Designing a nanobody against a WGR domain-containing protein

The surface covered by the nanobody, on a WGR domain-containing protein from Neisseriales, consisted of β-strands bearing aromatic, aliphatic and charged side chains, together with neighbouring loops. All structures and effects described here were model-based predictions, and none was tested experimentally.

Target sequence: MIYMINQKEQRFYWLFLQQDLLGTWCVRKISGGLHNNHRREQWFSYEDKLSAAKALSELEYQHRQHGYTYADIEDADYFNLTPQTIEKVLA

Starting nanobody: QVQLVESGGGLVRTGGSLRLSCAASGSLFKNSLIKWYRQAPGLQREWIATIVSGRLVNYASSVEGRFTGSRENEETVYLYLNNLEPEDTAVYYCEVFQPWESRDYWGQGTQVTVSS

Structure prediction before any mutation:
């Protein structure tokens, strides 16, 4: 999963690469405000795991271009997707 | 069976300090977003702090410099309240958001009363 924040806008998001209830590969985005309890959950469906992983990489890049930075530092229990890590998964 | 409990509230004089705790059973704080709110009588609930990760905490401007949030371990989060004023009188709540489950947990609150 990917966990990033934008301090200027006081927002966060998580991205997950996972299957929905029908087994369809999706990018699942959970986003919201750091200063409230308002959240949005979105599911984006793809034909296969590789297509979903590429889309997740693109979403991460777009958010990084809009001032998001990684928030996870001390807890290594979740998979961290960086551009380099995503390239290895896609290879 | 998963419970989220605030404690450490009480009556304190202006200028005093308190330490609030938010305790959870299990691994509730792992990979989660933890927030503190307060609600004074007759007012809407106010966000005061978000523990983003281990040492990264965001504060509302009304409490910045006086309040300090920290995650002590996977079972306990603290909020240190310093230089308290009567306007800080409120019920204080912690909220935990678990992103994988897309689920909120709220405590029952702990009362803080600051006297003149």
């Amino acid at each position: 999963m990917i966990y990033m924040i934008n301090q200027k806008e006081q927002r966060f998001y998580w991205l997950f690469l996972q299957q929905d209830l029908l087994g369809t590969w999706c990018v699942r985005k959970i986003s919201g405000g750091l200063h409230n309890n308002h959240r949005r959950e979105q599911w984006f469906s793809y034909e296969d795991k590789l297509s979903a992983a590429k889309a997740l990489s693109e979403l991460e890049y777009q958010h990084r271009q809009h001032g998001y930075t990684y928030a996870d530092i001390e807890d290594a229990d979740y998979f961290n997707l960086t551009p380099q890590t995503i390239e290895k998964v896609l290879a | 069976q998963v419970q989220l409990v605030e404690s450490g509230g009480g009556l304190v004089r202006t200028g005093g300090s308190l330490r609030l705790s938010c305790a959870a059973s299990g691994s509730l704080f792992k990979n989660s977003l933890i927030k503190w709110y307060r609600q004074a009588p007759g007012l809407q609930r106010e966000w005061i702090a978000t523990i983003v990760s281990g040492r990264l905490v965001n504060y509302a401007s009304s409490v910045e410099g006086r309040f300090t949030g920290s995650r002590e371990n996977e079972e306990t989060v603290y909020l240190y309240l310093n230089n308290l004023e009567p306007e800080d009188t409120a019920v204080y709540y912690c909220e935990v958001f678990q992103p994988w489950e897309s689920r909120d947990y709220w405590g029952q609150g702990t009362q803080v009363t600051v006297s003149s």

Numbering ran sequentially along each chain and followed no antibody scheme. Residues belong to the nanobody unless marked as the target's. Each step made substitutions in the template, meaning the best design up to that point.

1. N31E/S102R changed N31 in CDR1, which lay against target M1 and Y78, and S102 in CDR3, which hydrogen-bonded to target E41. When the pair was introduced into the template, predicted binding was greatly weakened. No reliable pose emerged, so neither new charge could be singled out as the cause.

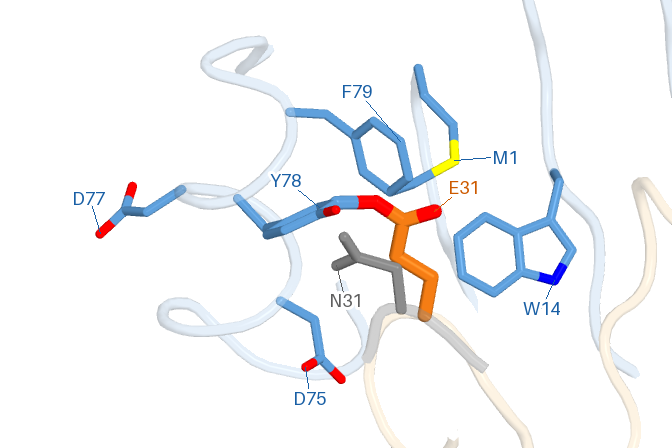
N31E near target M1, D75, D77 and Y78, with the old side chain gray, the new one orange and target residues blue. Dashes in these pictures mark polar contacts in a single prediction; the text counts only contacts that most of the models share.

2. P99I replaced a CDR3 proline that rested on target W14 and F16. Predicted affinity fell far below the template's. Isoleucine reached the same rings, but N31 lost target M1 and L33 lost target W14. Proline's compact, rigid ring may have allowed CDR3 and CDR1 to settle on the surface together.

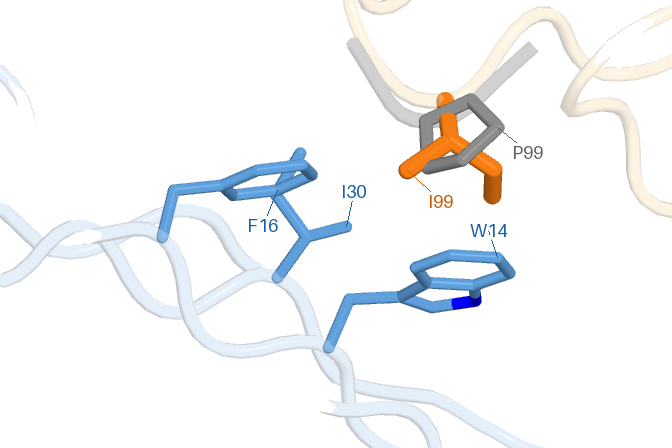
P99I with target W14, F16 and I30.

3. P99G removed the same proline ring from target W14 and F16. The variant was modelled as a much worse binder than the template. Glycine only grazed target W14, F16 and I30. Despite gains elsewhere, L33 lost target W14 and V52 lost its backbone hydrogen bond to target Y3. Proline probably supplied both packing and backbone restraint.

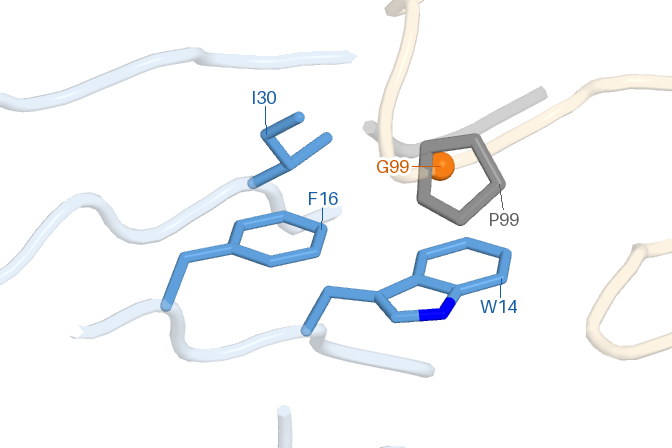
P99G with target W14, F16 and I30.

4. S102T added a methyl group to the serine that bonded to target E41. With this substitution in the template, predicted binding was weakened. Threonine hydrogen-bonded to target R28 instead, suggesting that branching steered the hydroxyl toward a less useful partner.

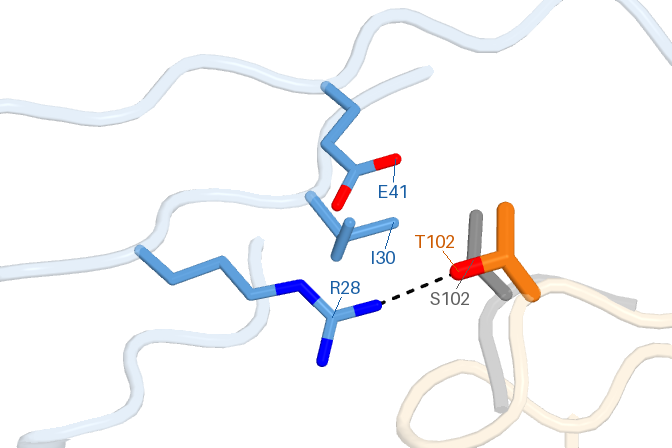
S102T with target R28, I30 and E41.

5. T50F replaced a CDR2 threonine that hydrogen-bonded to the backbone of target L34. Computed affinity was sharply diminished versus the template. Phenylalanine leaned on target L34 and H35 but could not make that bond. Hydrogen bonds from W47, V52 and N58 to the target also disappeared, so the bulky ring probably disturbed its neighbours.

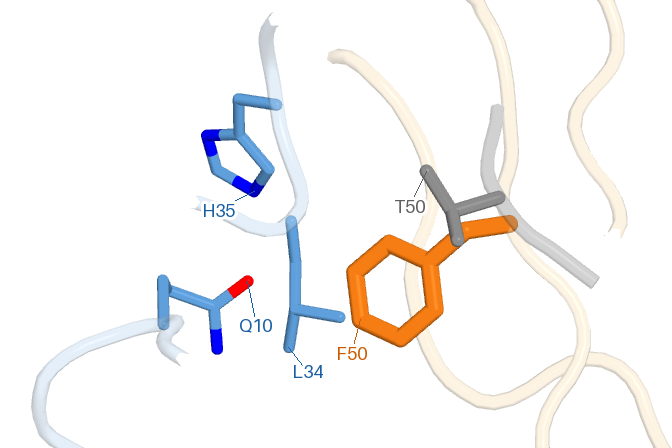
T50F with target Q10, L34 and H35.

6. L33F/F97Y enlarged L33 in CDR1, which touched target F12 and W14, and F97 in CDR3, which touched target W14, I30 and R39. The variant was predicted to be a far poorer binder than the template. It could not be placed with confidence. Crowding of this hydrophobic patch was plausible, though either substitution could have been responsible.

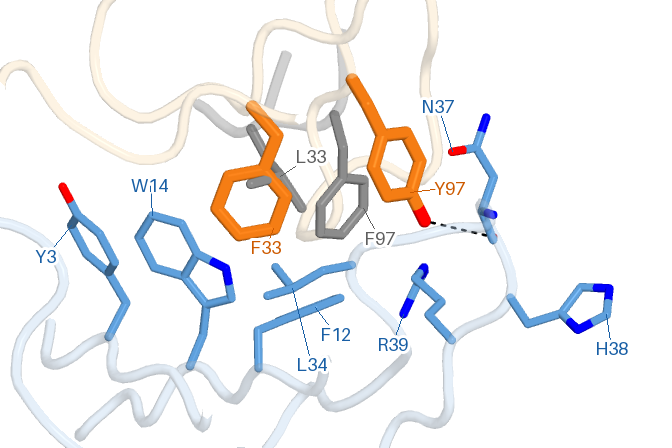
L33F/F97Y with target F12, W14, L34 and R39.

7. K35R/S102T altered K35 in CDR1, which touched target L34 and bonded to the backbone of target G33 and N36, along with S102, the partner of target E41. When both entered the template, modelled binding dropped steeply. The pose was uncertain. Since S102T alone had cost less, arginine probably added to the damage despite preserving the charge.

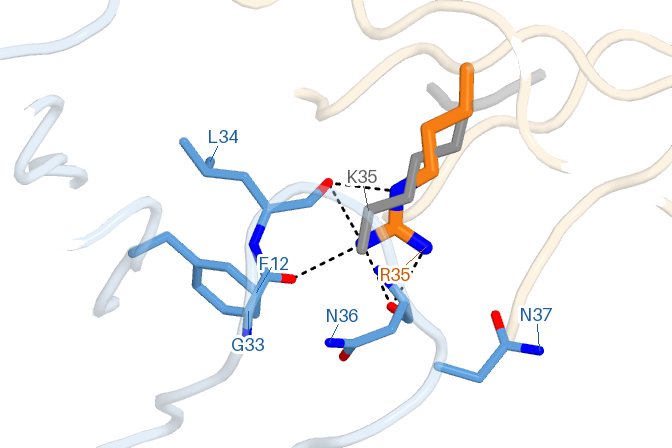
K35R with target G33, L34 and N36.

8. P99L/W100E changed the proline on target W14 and F16 and the adjacent tryptophan, which covered target F16 and Q18 and bonded through its backbone to target R28. Expected affinity was far lower than the template's. Leucine met target M1, W14 and I30, but glutamate merely brushed target R28. Opposite charge apparently offered little in return for the lost rings.

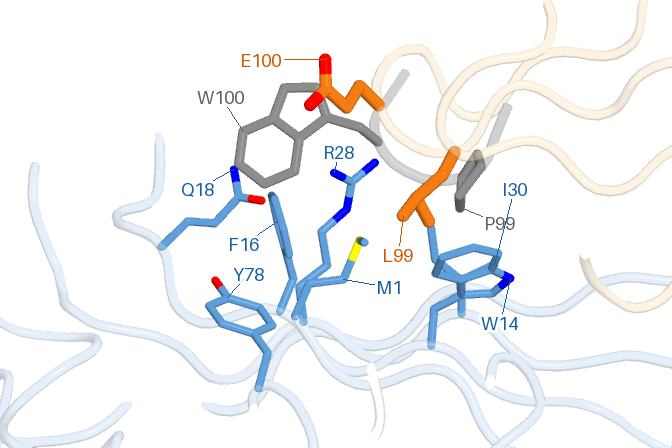
P99L/W100E with target W14, F16, Q18 and R28.

9. L33A/S102G trimmed the leucine on target F12 and W14 and the serine bonded to target E41. The variant was a much weaker predicted binder than the template. Alanine scarcely reached target Y3, and glycine scarcely reached target R28. New CDR2 packing appeared, but presumably could not offset the lost hydrophobic contact and hydrogen bonding.

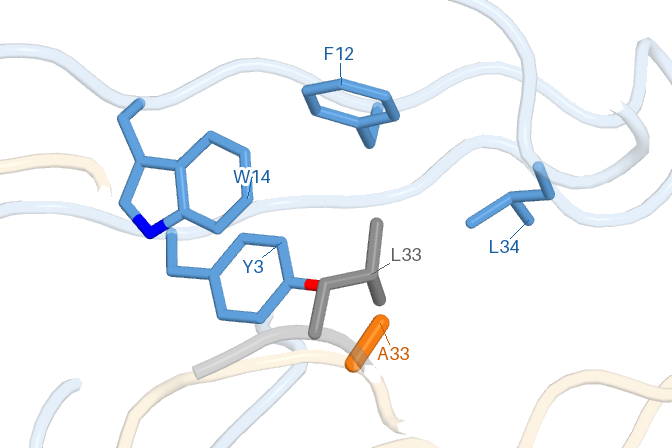
L33A with target Y3, F12, W14 and L34.

10. T50N exchanged the threonine bonded to the backbone of target L34 for asparagine. When it was introduced, predicted binding was essentially unchanged, and the template kept threonine. Asparagine made the same bond. Set beside T50F, this suggested that the position suited a small hydrogen-bonding side chain.

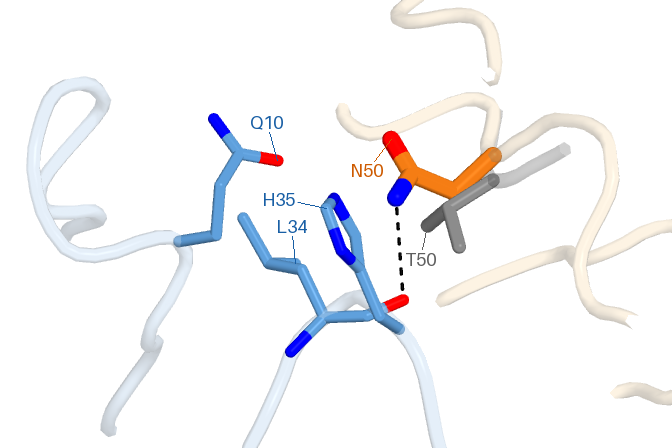
T50N with target Q10, L34 and H35.

11. F97W/P99W put tryptophans in place of F97, on target W14, I30 and R39, and P99, on target W14 and F16. Computed affinity was greatly reduced from the template's. No dependable pose was found. The indole rings may have been too large for this stretch of CDR3.

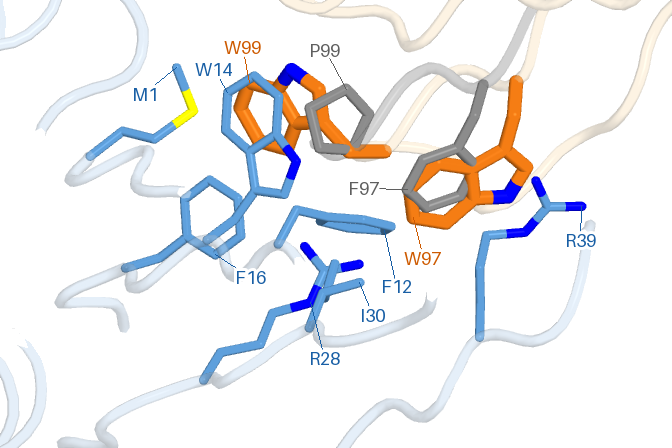
F97W/P99W with target W14, F16, I30 and R39.

12. F97D/P99E made acids of the same residues, which together covered target W14, F16, I30 and R39. The variant was modelled as a far worse binder than the template. Its placement was unresolved. Burying carboxylates against a largely nonpolar patch would probably have been costly, even with target R39 nearby.

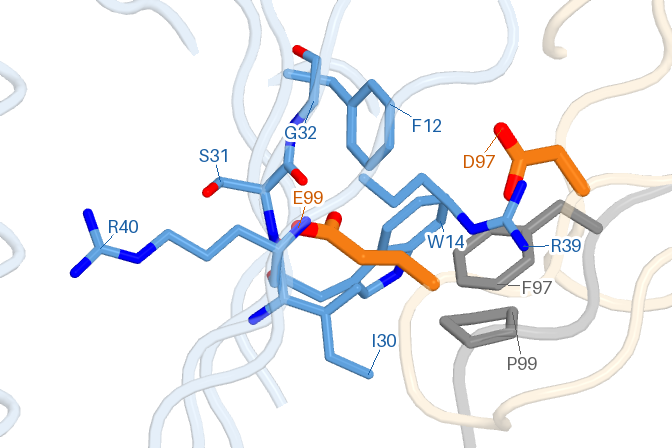
F97D/P99E, laid onto the template's pose, with target F12, W14, I30 and R39.

13. K35Y replaced the lysine that touched target L34 and bonded to the backbone of target G33 and N36. When it was introduced, predicted binding improved, and the variant became the template. Tyrosine kept the contacts with target G33 and L34, and both packed against and hydrogen-bonded to target R39. Framework W47 lost its bond to target L34. A neutral ring with a hydroxyl probably suited the neighbourhood of target R39 better than lysine or arginine did.

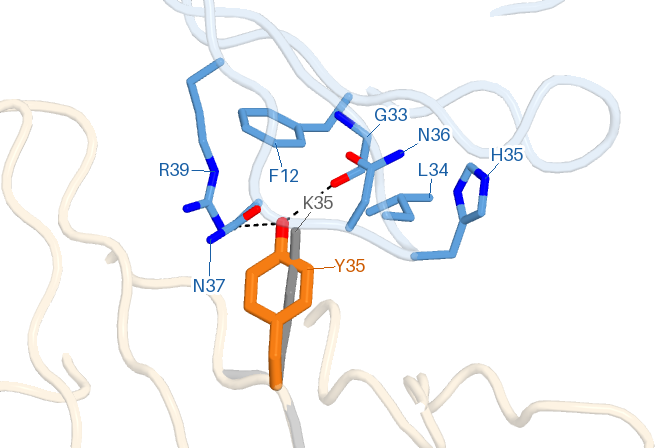
K35Y with target G33, L34, N36 and R39.

14. N58G/W100R changed N58 in CDR2, now hydrogen-bonded to target Q7 and Q10, and W100, which lay over target F16 and Q18. Predicted affinity fell far below that of the new template. Glycine made no lasting contact. Arginine kept the backbone bond to target R28 and touched target M1 and F16, but not Q18. Both the lost hydrogen bonds and the missing indole could have contributed.

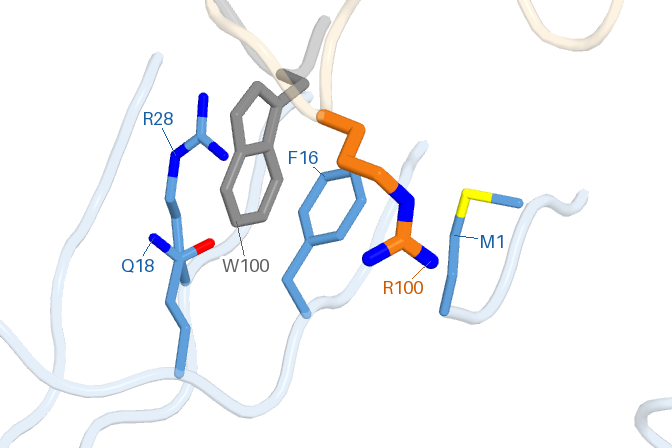
W100R with target M1, F16, Q18 and R28.

15. N31D/F97L altered N31, then against target M1 and W14, and F97, then against target F12, I30 and R39. The variant was expected to bind much less well than the template. No trustworthy pose was available to explain why, and the added charge could not be separated from the lost aromatic ring.

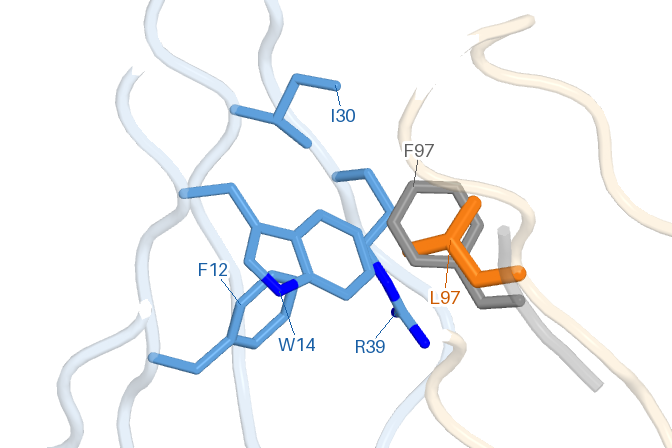
F97L with target F12, W14, I30 and R39.

16. L56R/E95S replaced L56 in CDR2, which only skimmed target I5 and Q7, and E95 in CDR3, which formed a salt bridge with target R39. With the pair introduced, modelled binding improved, and both joined K35Y in the template. Arginine packed against target I5, while serine had no steady partner. The salt bridge was perhaps dispensable because Y35 and D104 also engaged target R39, but neither substitution could be credited alone.

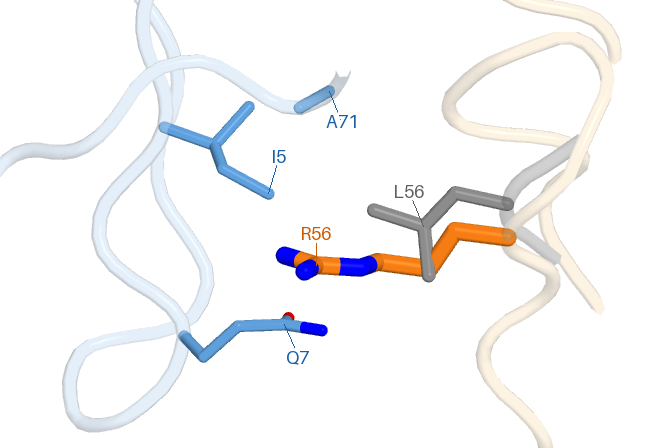
L56R with target I5, Q7 and A71.

17. F97P/P99T changed the phenylalanine on target F12, I30 and R39 and the proline on target W14 and F16. Computed affinity was severely diminished versus the template. The complex had no convincing arrangement. Moving the proline may have reshaped CDR3, in addition to removing an aromatic contact.

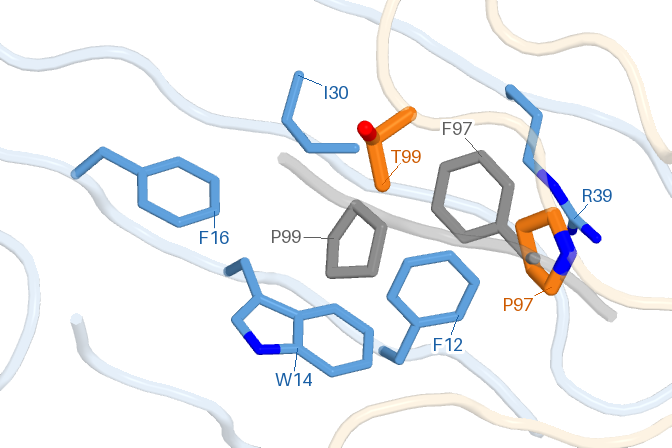
F97P/P99T, laid onto the template's pose, with target F12, W14, F16, I30 and R39.

18. R55G/F97I replaced R55 in CDR2, which had no stable target contact, and F97, on target F12, I30 and R39. The variant was a far worse predicted binder than the template. The pose shifted, with isoleucine meeting target F12, W14, N37 and R39. Y35 lost its hold on target R39, and V52 its backbone bond to target Y3. A branched side chain may have substituted poorly for the flat ring, although glycine could also have loosened CDR2.

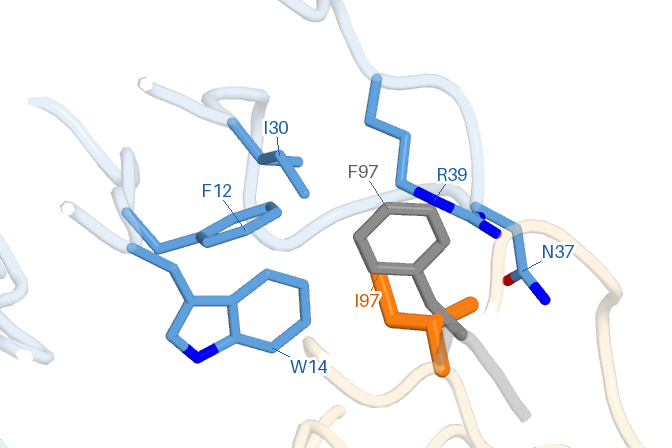
F97I with target F12, W14, I30, N37 and R39.

19. N31M replaced the CDR1 asparagine resting on target M1. When it was introduced, predicted binding stayed about the same, and the template kept asparagine. Methionine also lay against target M1, suggesting that this contact did not depend on the amide.

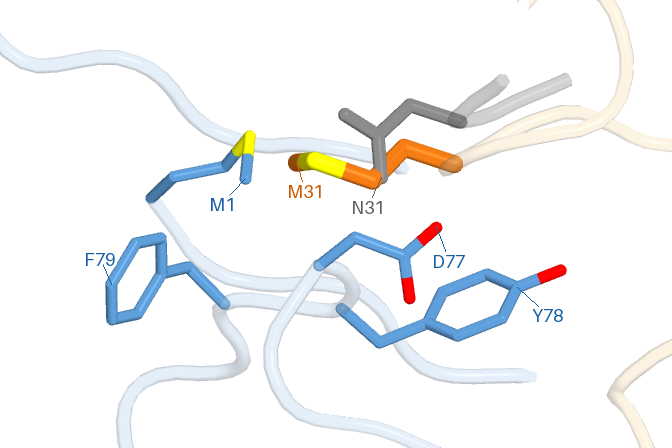
N31M with target M1, D77, Y78 and F79.

The best design overall carried K35Y/L56R/E95S and was predicted to bind far better than the starting nanobody, with a confidently modelled interface.

Final nanobody: QVQLVESGGGLVRTGGSLRLSCAASGSLFKNSLIYWYRQAPGLQREWIATIVSGRRVNYASSVEGRFTGSRENEETVYLYLNNLEPEDTAVYYCSVFQPWESRDYWGQGTQVTVSS

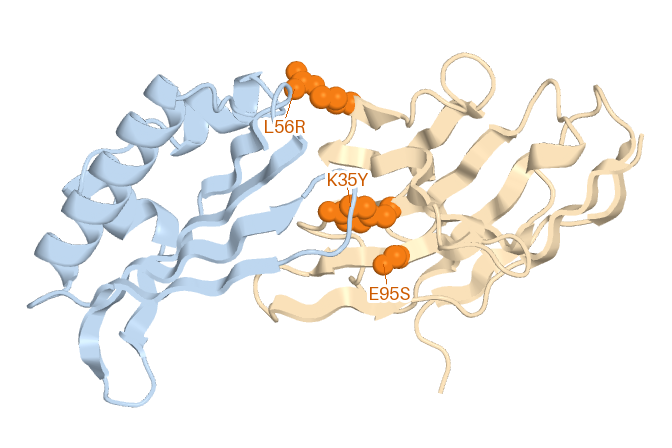
The final complex, with the target pale blue, the nanobody pale orange and the K35Y/L56R/E95S side chains as orange spheres.

The predictions favored a closely fitted hydrophobic centre: L33 on target F12, W14 and L34, F97 on target F12, I30 and R39, P99 on target W14 and F16, and W100 on target F16 and Q18. The evidence was most direct for proline, since the others were changed only in pairs.

Around that centre, they favored tyrosine at position 35, linking target G33 and R39, a small polar residue at 50 for the backbone of target L34, and serine at 102 for target E41. The final model also retained hydrogen bonds from the V52 backbone to target Y3 and from N58 to target Q7, and the salt bridge from D104 to target R39. Arginine at 56, against target I5, was favored together with serine at 95, while position 31 accepted asparagine or methionine.

The changes to avoid, according to these models, were a bulky ring at 50, branching at 102, replacement of P99, and combinations that resized the central hydrophobic side chains or put charge among them.